# Antibody Fv variants against tRNA 2-thiouridine synthesizing protein A

The target is tRNA 2-thiouridine synthesizing protein A from Halobacteria.

Target sequence: MECVDVTGEVCPRPALIVRRRLSDLEPDDELLVRGDYPPAKRNLRRTCTKHGYDVEDRPPSEDRDGGFELLIRPTEAAGSRRRAEDDDRR

Starting Fv, numbered sequentially along each chain: VH: EVQLVESGGGLVQPGRSLRLSCTASGFTFSSYDMSWVRQAPGKGLEWVAEISSPTPRIHTEYAESVKGRFTISRDDSKSIVYLQMNSLRTEDTALYYCTRLNNEDDISTTQIFDYMSVWGKGTTVTVSS VL: DIQMTQSPSSVSASVGDRVTITCRASQSIGSFLNWYQQKPGKAPKLLIYAASSLQSGVPSRFSGSGSGTDFTLTISSLQPEDFASYFCQQAASDPYTFGGGTKVEME

Predicted structure:
């Protein structure tokens, strides 16, 4: 499981950081995203779902008040779209 | 011509139920998210509920004031969105608008900008004893 | 919920005037802000999305600016058809919330 913390970041930075981490993610791996900015949570959920990732809200740990945790998992659809994007970036 | 036409409003007593319909035409209905927004007499606008396009998955969201009482649904074969309103209260009195949501994807920033690009004329719901 | 505070609540203006309406969010919403126009007895009409993007068919005298918490709608030269109410709306976080509106009236 890969982890990234976007606490203190505001849009568009959280989405850009997560997009980079997802591009490096192995197909069988997961990304746990932690943050504290509700608009980032919403935008991450929407963009990842649109690109075929599974997104699960997780309760944050006891030491994180007012934050969010999202568990992002590749699916077959996300794998296909992510590979196409990587090819375009060459 | 893109159109949204709401129906099903009326006068009902508190605690009763009402079902609103919104018929869409002039666009590919199944490609768009849809929402309901209400406007109480002499008041501002309040978002009520939204329903995503069915692809990849149906997703719904509700305003806290209506959660558990209202249900949004869609019938893509008929191009209709519904709002089932149960346990109506006097504060639900409003003109109810159906809206089409556009989702502008800015790939460079990985942001999705939502906006209500098309509005119906609305249907009036009055909840009064 | 993100509260949207809109000011002024009304403005009296004449044709040709520059009109500025402001909207403040209770927390940062990036550029996730929309502006709508509503004439009496009519449904709202989208003017601007994503803080500054002009909707197709909207005259170029309308412009939007701002990001984060402070946003502005500007009408550079008011026309007779612009007397209406204007609402901001954030689309950053659920639930979507609207400003209280600004009524632009003939002086």

All structures and binding effects described here are computed predictions, not laboratory measurements.

## 1. Heavy-chain p.Asp105Glu

Heavy-chain Asp105, in CDR-H3, rests against target Lys50 and forms a salt bridge with it. Lengthening it to glutamate is predicted to be harmless but no better, so the starting design remains the current lead. Glu105 still touches Lys50 and now hydrogen-bonds to target His51, but the salt bridge is gone, which suggests an even trade.

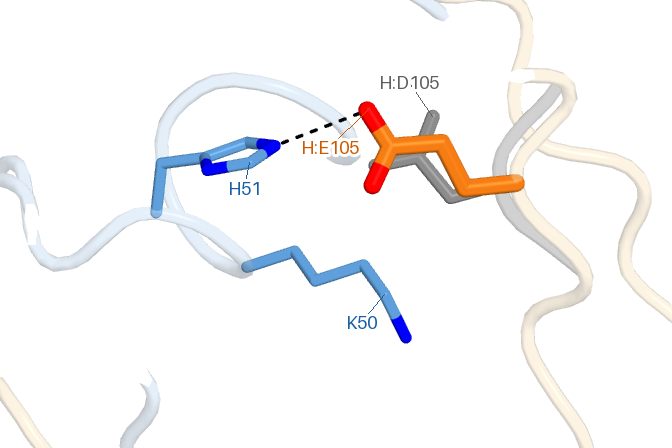
Heavy-chain p.Asp105Glu near target Lys50 and His51, with the old binder overlaid on the new pose (old side chain gray, new one orange, target residues blue). Each close-up shows one of several predicted models, with close polar atoms joined by dashes; only those that persist from model to model count as bonds in the text.

## 2. Heavy-chain p.Asp105Glu + light-chain p.Ser93Thr

Heavy-chain Asp105 pairs with target Lys50, while light-chain Ser93, in CDR-L3, lies against target Pro39. Together the swaps are predicted to strengthen binding, and this candidate becomes the current lead.

Here Glu105 keeps the Lys50 salt bridge while hydrogen-bonding to target His51, and Thr93 covers target Pro38 as well as Pro39. Since Glu105 alone makes no difference, the gain probably comes from threonine's extra methyl group meeting the proline rings, either independently or together with Glu105.

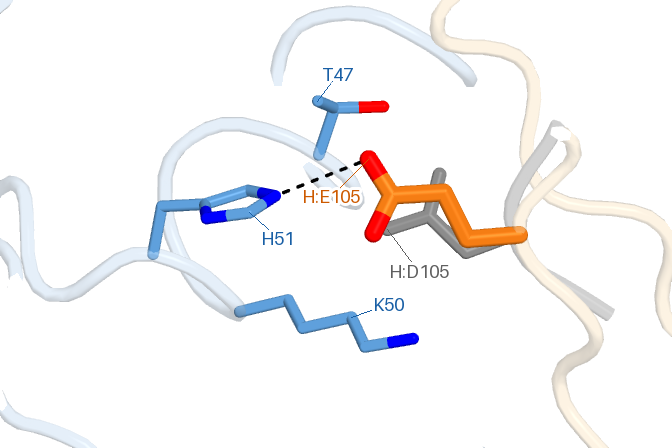
Heavy-chain p.Asp105Glu near target Thr47, Lys50 and His51, with the old binder overlaid on the new pose.

## 3. Heavy-chain p.Asp114Glu + light-chain p.Thr93Met

Heavy-chain Asp114, in CDR-H3, forms salt bridges with target Arg42 and Arg46, and light-chain Thr93 contacts target Pro38 and Pro39. The predicted effect is neutral, and neither swap is kept. Glu114 holds the same arginines and Met93 the same prolines, so preserving the kind of contact may matter more than exact length.

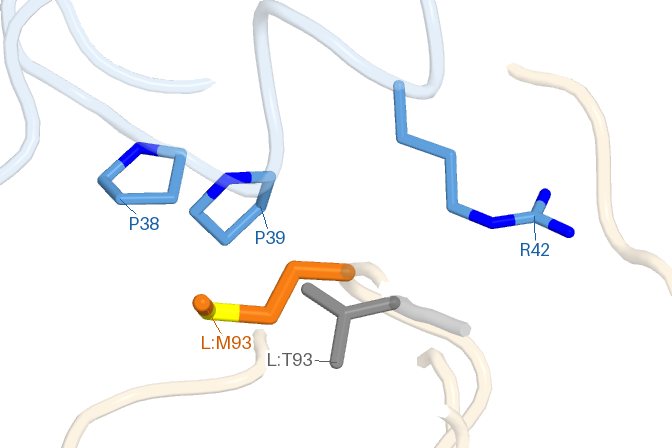
Light-chain p.Thr93Met with target Pro38, Pro39 and Arg42.

## 4. Heavy-chain p.Glu50Asp

In the current lead, heavy-chain Glu50 of CDR-H2 makes a salt bridge to target Arg46. The shorter acid is predicted to be tolerated, without benefit, and is not adopted. Asp50 has no stable target contact, which implies that this bridge contributes little.

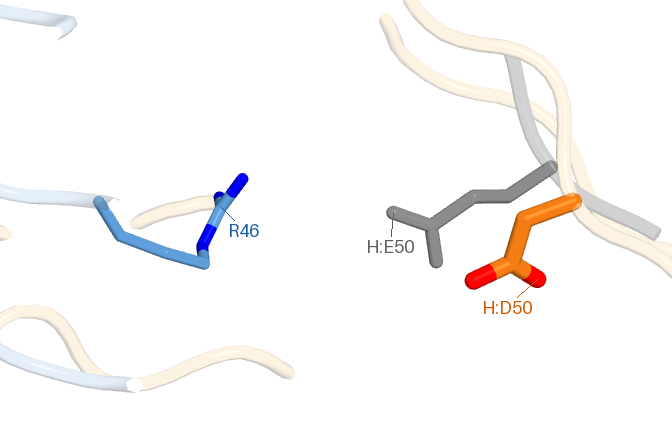
Heavy-chain p.Glu50Asp with target Arg46.

## 5. Heavy-chain p.Glu105Asn + light-chain p.Thr93Trp

Heavy-chain Glu105 engages target Lys50 and His51, while light-chain Thr93 sits against target Pro38 and Pro39. The modelled interface deteriorates, and the current lead stands. Trp93 still meets the prolines, but uncharged Asn105 loses Lys50 and only grazes His51. The lost polar contacts are a plausible cause, although their effect cannot be separated from that of tryptophan's bulk.

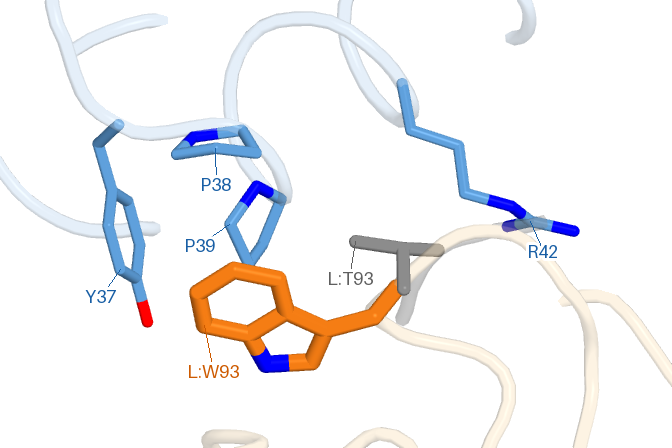
Light-chain p.Thr93Trp with target Tyr37, Pro38, Pro39 and Arg42.

## 6. Light-chain p.Gln27Arg

Light-chain Gln27, in CDR-L1, just brushes target Pro38. Arginine here is predicted to weaken binding and is dropped. It makes fuller contact with Pro38, while elsewhere heavy-chain Thr110 loses touch with target Ala15. Proline offers no partner for a positive charge, but the contacts do not clearly explain the result.

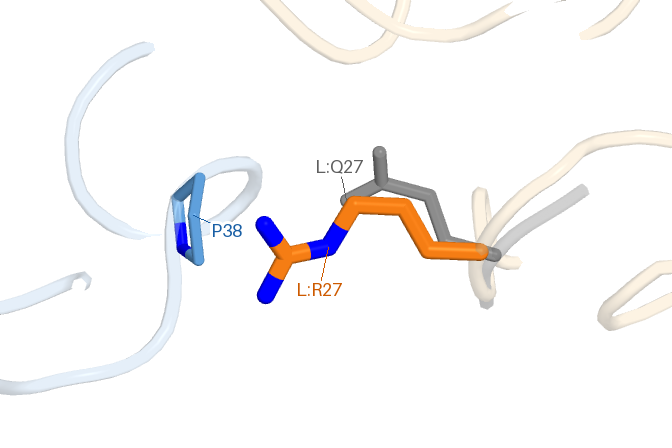
Light-chain p.Gln27Arg with target Pro38.

## 7. Heavy-chain p.Asn103Gln

Heavy-chain Asn103, in CDR-H3, has only glancing contact with target Arg46 and Lys50. Predicted binding is essentially unchanged, so asparagine stays. Gln103 merely skims Arg46, and neither amide appears to contribute much.

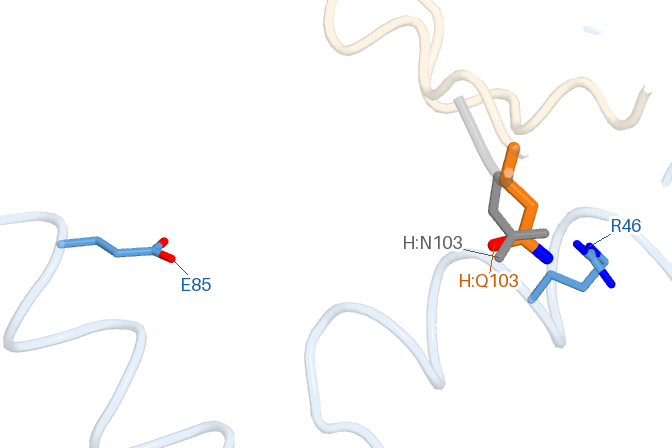
Heavy-chain p.Asn103Gln with target Arg46 and Glu85.

## 8. Heavy-chain p.Glu105Tyr

Heavy-chain Glu105 supplies a salt bridge to target Lys50 and a hydrogen bond to target His51. The predicted effect of tyrosine is negative, and the current lead keeps glutamate. The ring lies against the same residues but reproduces neither polar interaction, which is probably costly in this setting. Heavy-chain Arg57 also comes close to target Arg73, possibly adding repulsion.

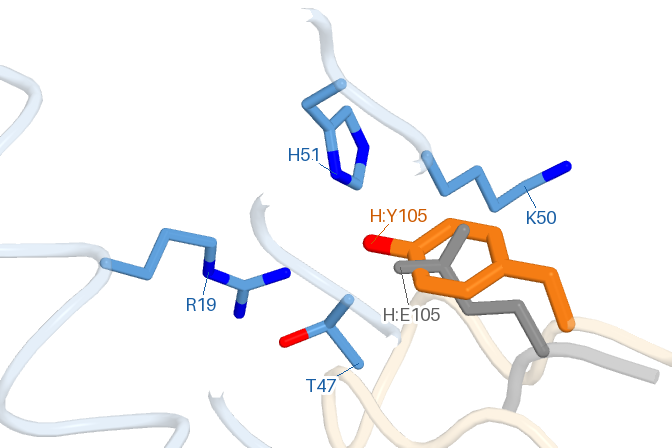
Heavy-chain p.Glu105Tyr with target Arg19, Thr47, Lys50 and His51.

## 9. Heavy-chain p.Asp114Trp

Heavy-chain Asp114 pairs with target Arg42 and Arg46, a helical turn apart. The swap is predicted to be damaging and is discarded. The modelled pose is too uncertain to assign contacts to Trp114. On chemical grounds, a bulky neutral ring is likely a poor substitute for an acid beside these arginines.

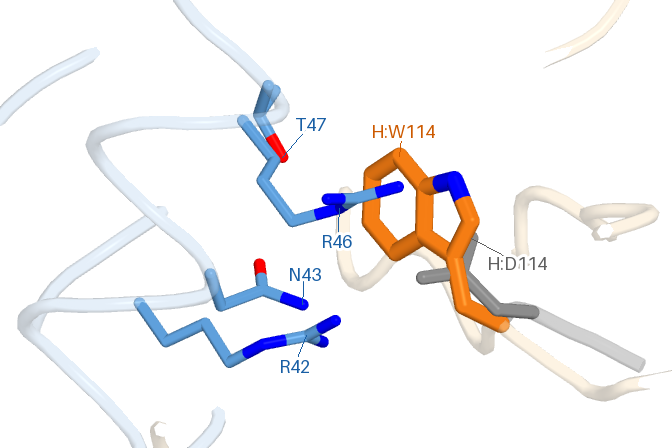
Heavy-chain p.Asp114Trp with target Arg42, Asn43, Arg46 and Thr47.

## 10. Heavy-chain p.Ser53Asp

Heavy-chain Ser53, in CDR-H2, makes no lasting contact with the target. Aspartate is predicted to be harmless, but brings no gain and is not retained. It also finds no steady partner, which probably explains why the added charge matters so little.

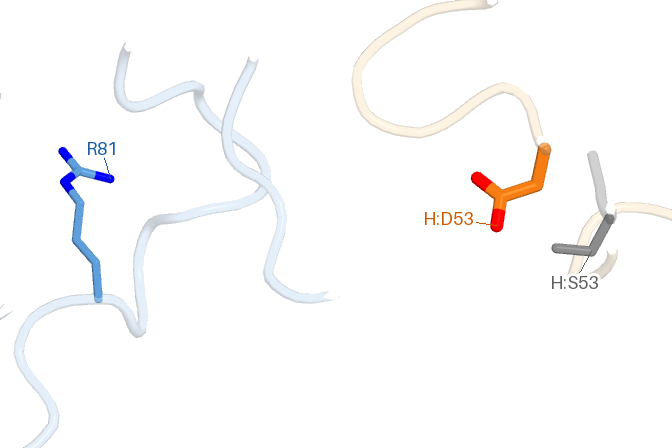
Heavy-chain p.Ser53Asp with target Arg81.

## 11. Heavy-chain p.Asn102Ser

Heavy-chain Asn102 lies in CDR-H3 without consistently touching the target. Serine is predicted to strengthen binding greatly, making this candidate the current lead.

Ser102 has no stable target contact either, and heavy-chain Asp33 and Glu50 lose their salt bridges to target Arg46, so the contacts do not account for the gain. One possibility is that the smaller side chain lets CDR-H3 adopt its bound shape more easily.

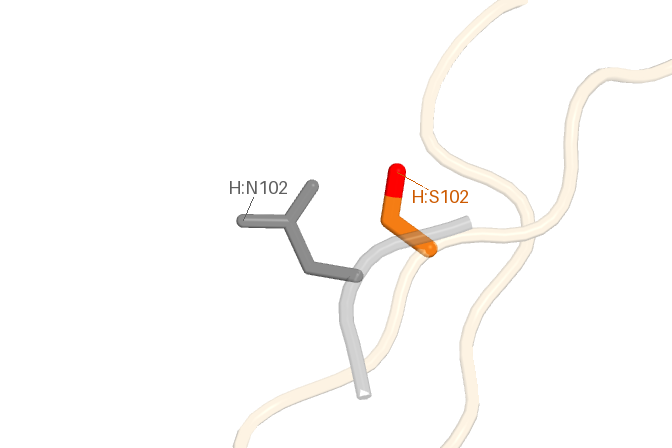
Heavy-chain p.Asn102Ser, with no target residue near enough to be drawn.

## 12. Light-chain p.Ala92Leu

Light-chain Ala92, in CDR-L3, nestles against target Pro39. Leucine is predicted to be harmful, so alanine stays. Leu92 reaches nothing beyond Pro39, and contacts rearrange elsewhere. Some new salt bridges form, but heavy-chain Glu105 loses its bridge to target Lys50, and heavy-chain Gln111 and light-chain Phe32 lose contact with target Asn43. The larger side chain may disturb how the Fv sits.

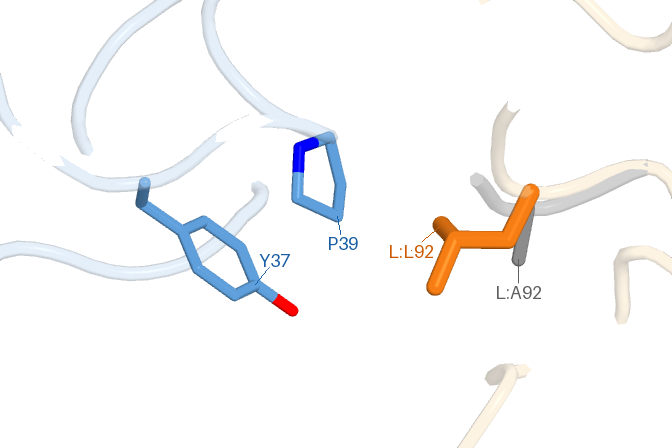
Light-chain p.Ala92Leu near target Tyr37 and Pro39, with the old binder overlaid on the new pose.

## 13. Heavy-chain p.Thr110Trp

Heavy-chain Thr110, in CDR-H3, touches target Ala15 and Thr47, and hydrogen-bonds to target Arg19 and, through its backbone, Asn43. With tryptophan the modelled interface improves, and the swap joins the current lead.

Trp110 keeps the backbone bond and spreads across target Arg19, Leu22, Thr47 and His51, exchanging the Arg19 hydrogen bond for one to His51. The indole probably fills space between the target's helices that threonine cannot, while still offering a polar group.

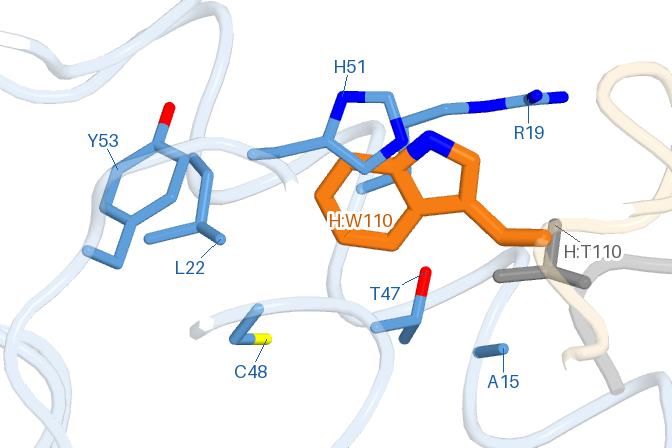
Heavy-chain p.Thr110Trp among target residues including Ala15, Arg19, Leu22, Thr47 and His51.

## 14. Heavy-chain p.Thr109Tyr + light-chain p.Ser56Arg

Heavy-chain Thr109, in CDR-H3, leans on target Pro12, whereas light-chain Ser56, in CDR-L2, has no regular target partner. The pair is predicted to be tolerated without advantage, leaving the current lead in place. Tyr109 touches target Leu16 as well as Pro12, and Arg56 remains unengaged. The added contact may be too superficial to help, or may be offset by the other swap.

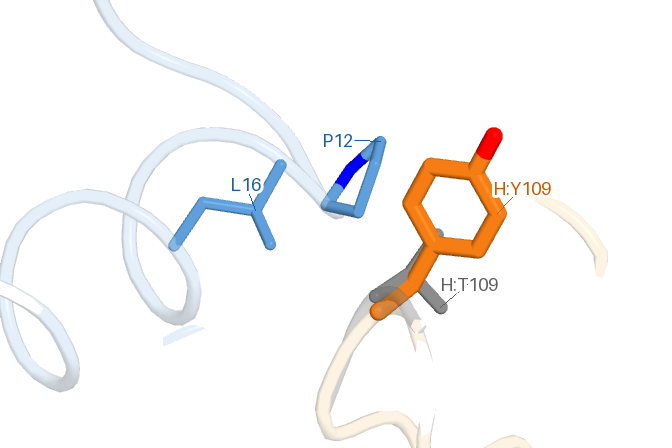
Heavy-chain p.Thr109Tyr with target Pro12 and Leu16.

## 15. Heavy-chain p.Glu105Tyr + light-chain p.Ala91Trp

In the current lead, heavy-chain Glu105 touches and hydrogen-bonds to target His51, and the backbone of light-chain Ala91, in CDR-L3, bonds to target Arg42. The predicted effect is neutral, and neither swap is carried forward.

The pose shifts, with Tyr105 keeping a His51 hydrogen bond and touching target Lys50. Trp91 lies against Arg42 without the backbone bond, and light-chain Asp94 loses its bridge to that arginine. Gains and losses may cancel. Unlike in candidate 8, Glu105 has no Lys50 salt bridge to give up, which could make tyrosine less costly.

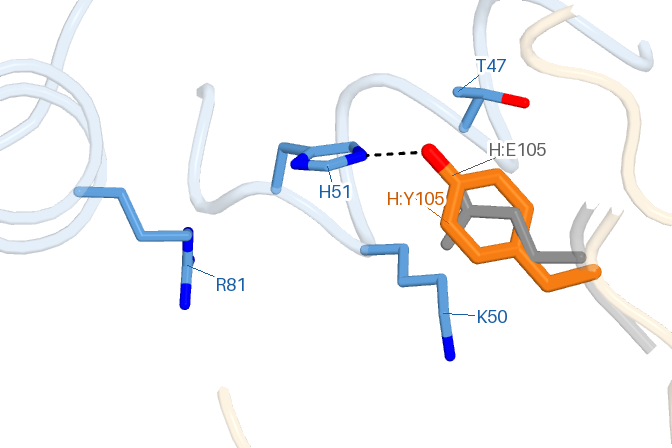
Heavy-chain p.Glu105Tyr with target Thr47, Lys50, His51 and Arg81.

## The best design and what the target favors

Candidate 13 is the best overall and is predicted to bind far better than the starting Fv. It carries heavy-chain p.Asn102Ser + p.Asp105Glu + p.Thr110Trp and light-chain p.Ser93Thr, and its interface is modelled with confidence.

Final sequence: VH: EVQLVESGGGLVQPGRSLRLSCTASGFTFSSYDMSWVRQAPGKGLEWVAEISSPTPRIHTEYAESVKGRFTISRDDSKSIVYLQMNSLRTEDTALYYCTRLSNEEDISTWQIFDYMSVWGKGTTVTVSS VL: DIQMTQSPSSVSASVGDRVTITCRASQSIGSFLNWYQQKPGKAPKLLIYAASSLQSGVPSRFSGSGSGTDFTLTISSLQPEDFASYFCQQAATDPYTFGGGTKVEME

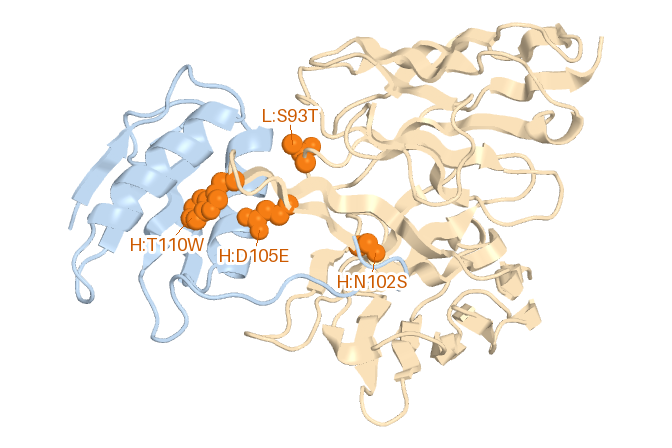
The whole final complex, with the target pale blue, the binder pale orange and side chains that differ from the start as orange spheres.

The predictions favor an interface carried by CDR-H3 and CDR-L3. On the heavy chain, they favor tryptophan at 110 between the target's helices, an acid at 114 facing target Arg42 and Arg46, and an acid at 105 near target Lys50 and His51. Serine is strongly preferred to asparagine at 102, despite having no steady target contact. Heavy-chain Ile112, never varied, provides nonpolar contact with target Arg46, Thr47 and Lys50.

On the light chain, the predictions favor a small residue at 92 and threonine at 93 against target Pro38 and Pro39, with light-chain Ala91, Asp94 and Tyr96 holding target Arg42. They argue against added bulk at light-chain 92, arginine at light-chain 27, tryptophan at heavy-chain 114, and removing the charge at heavy-chain 105 where it pairs with target Lys50.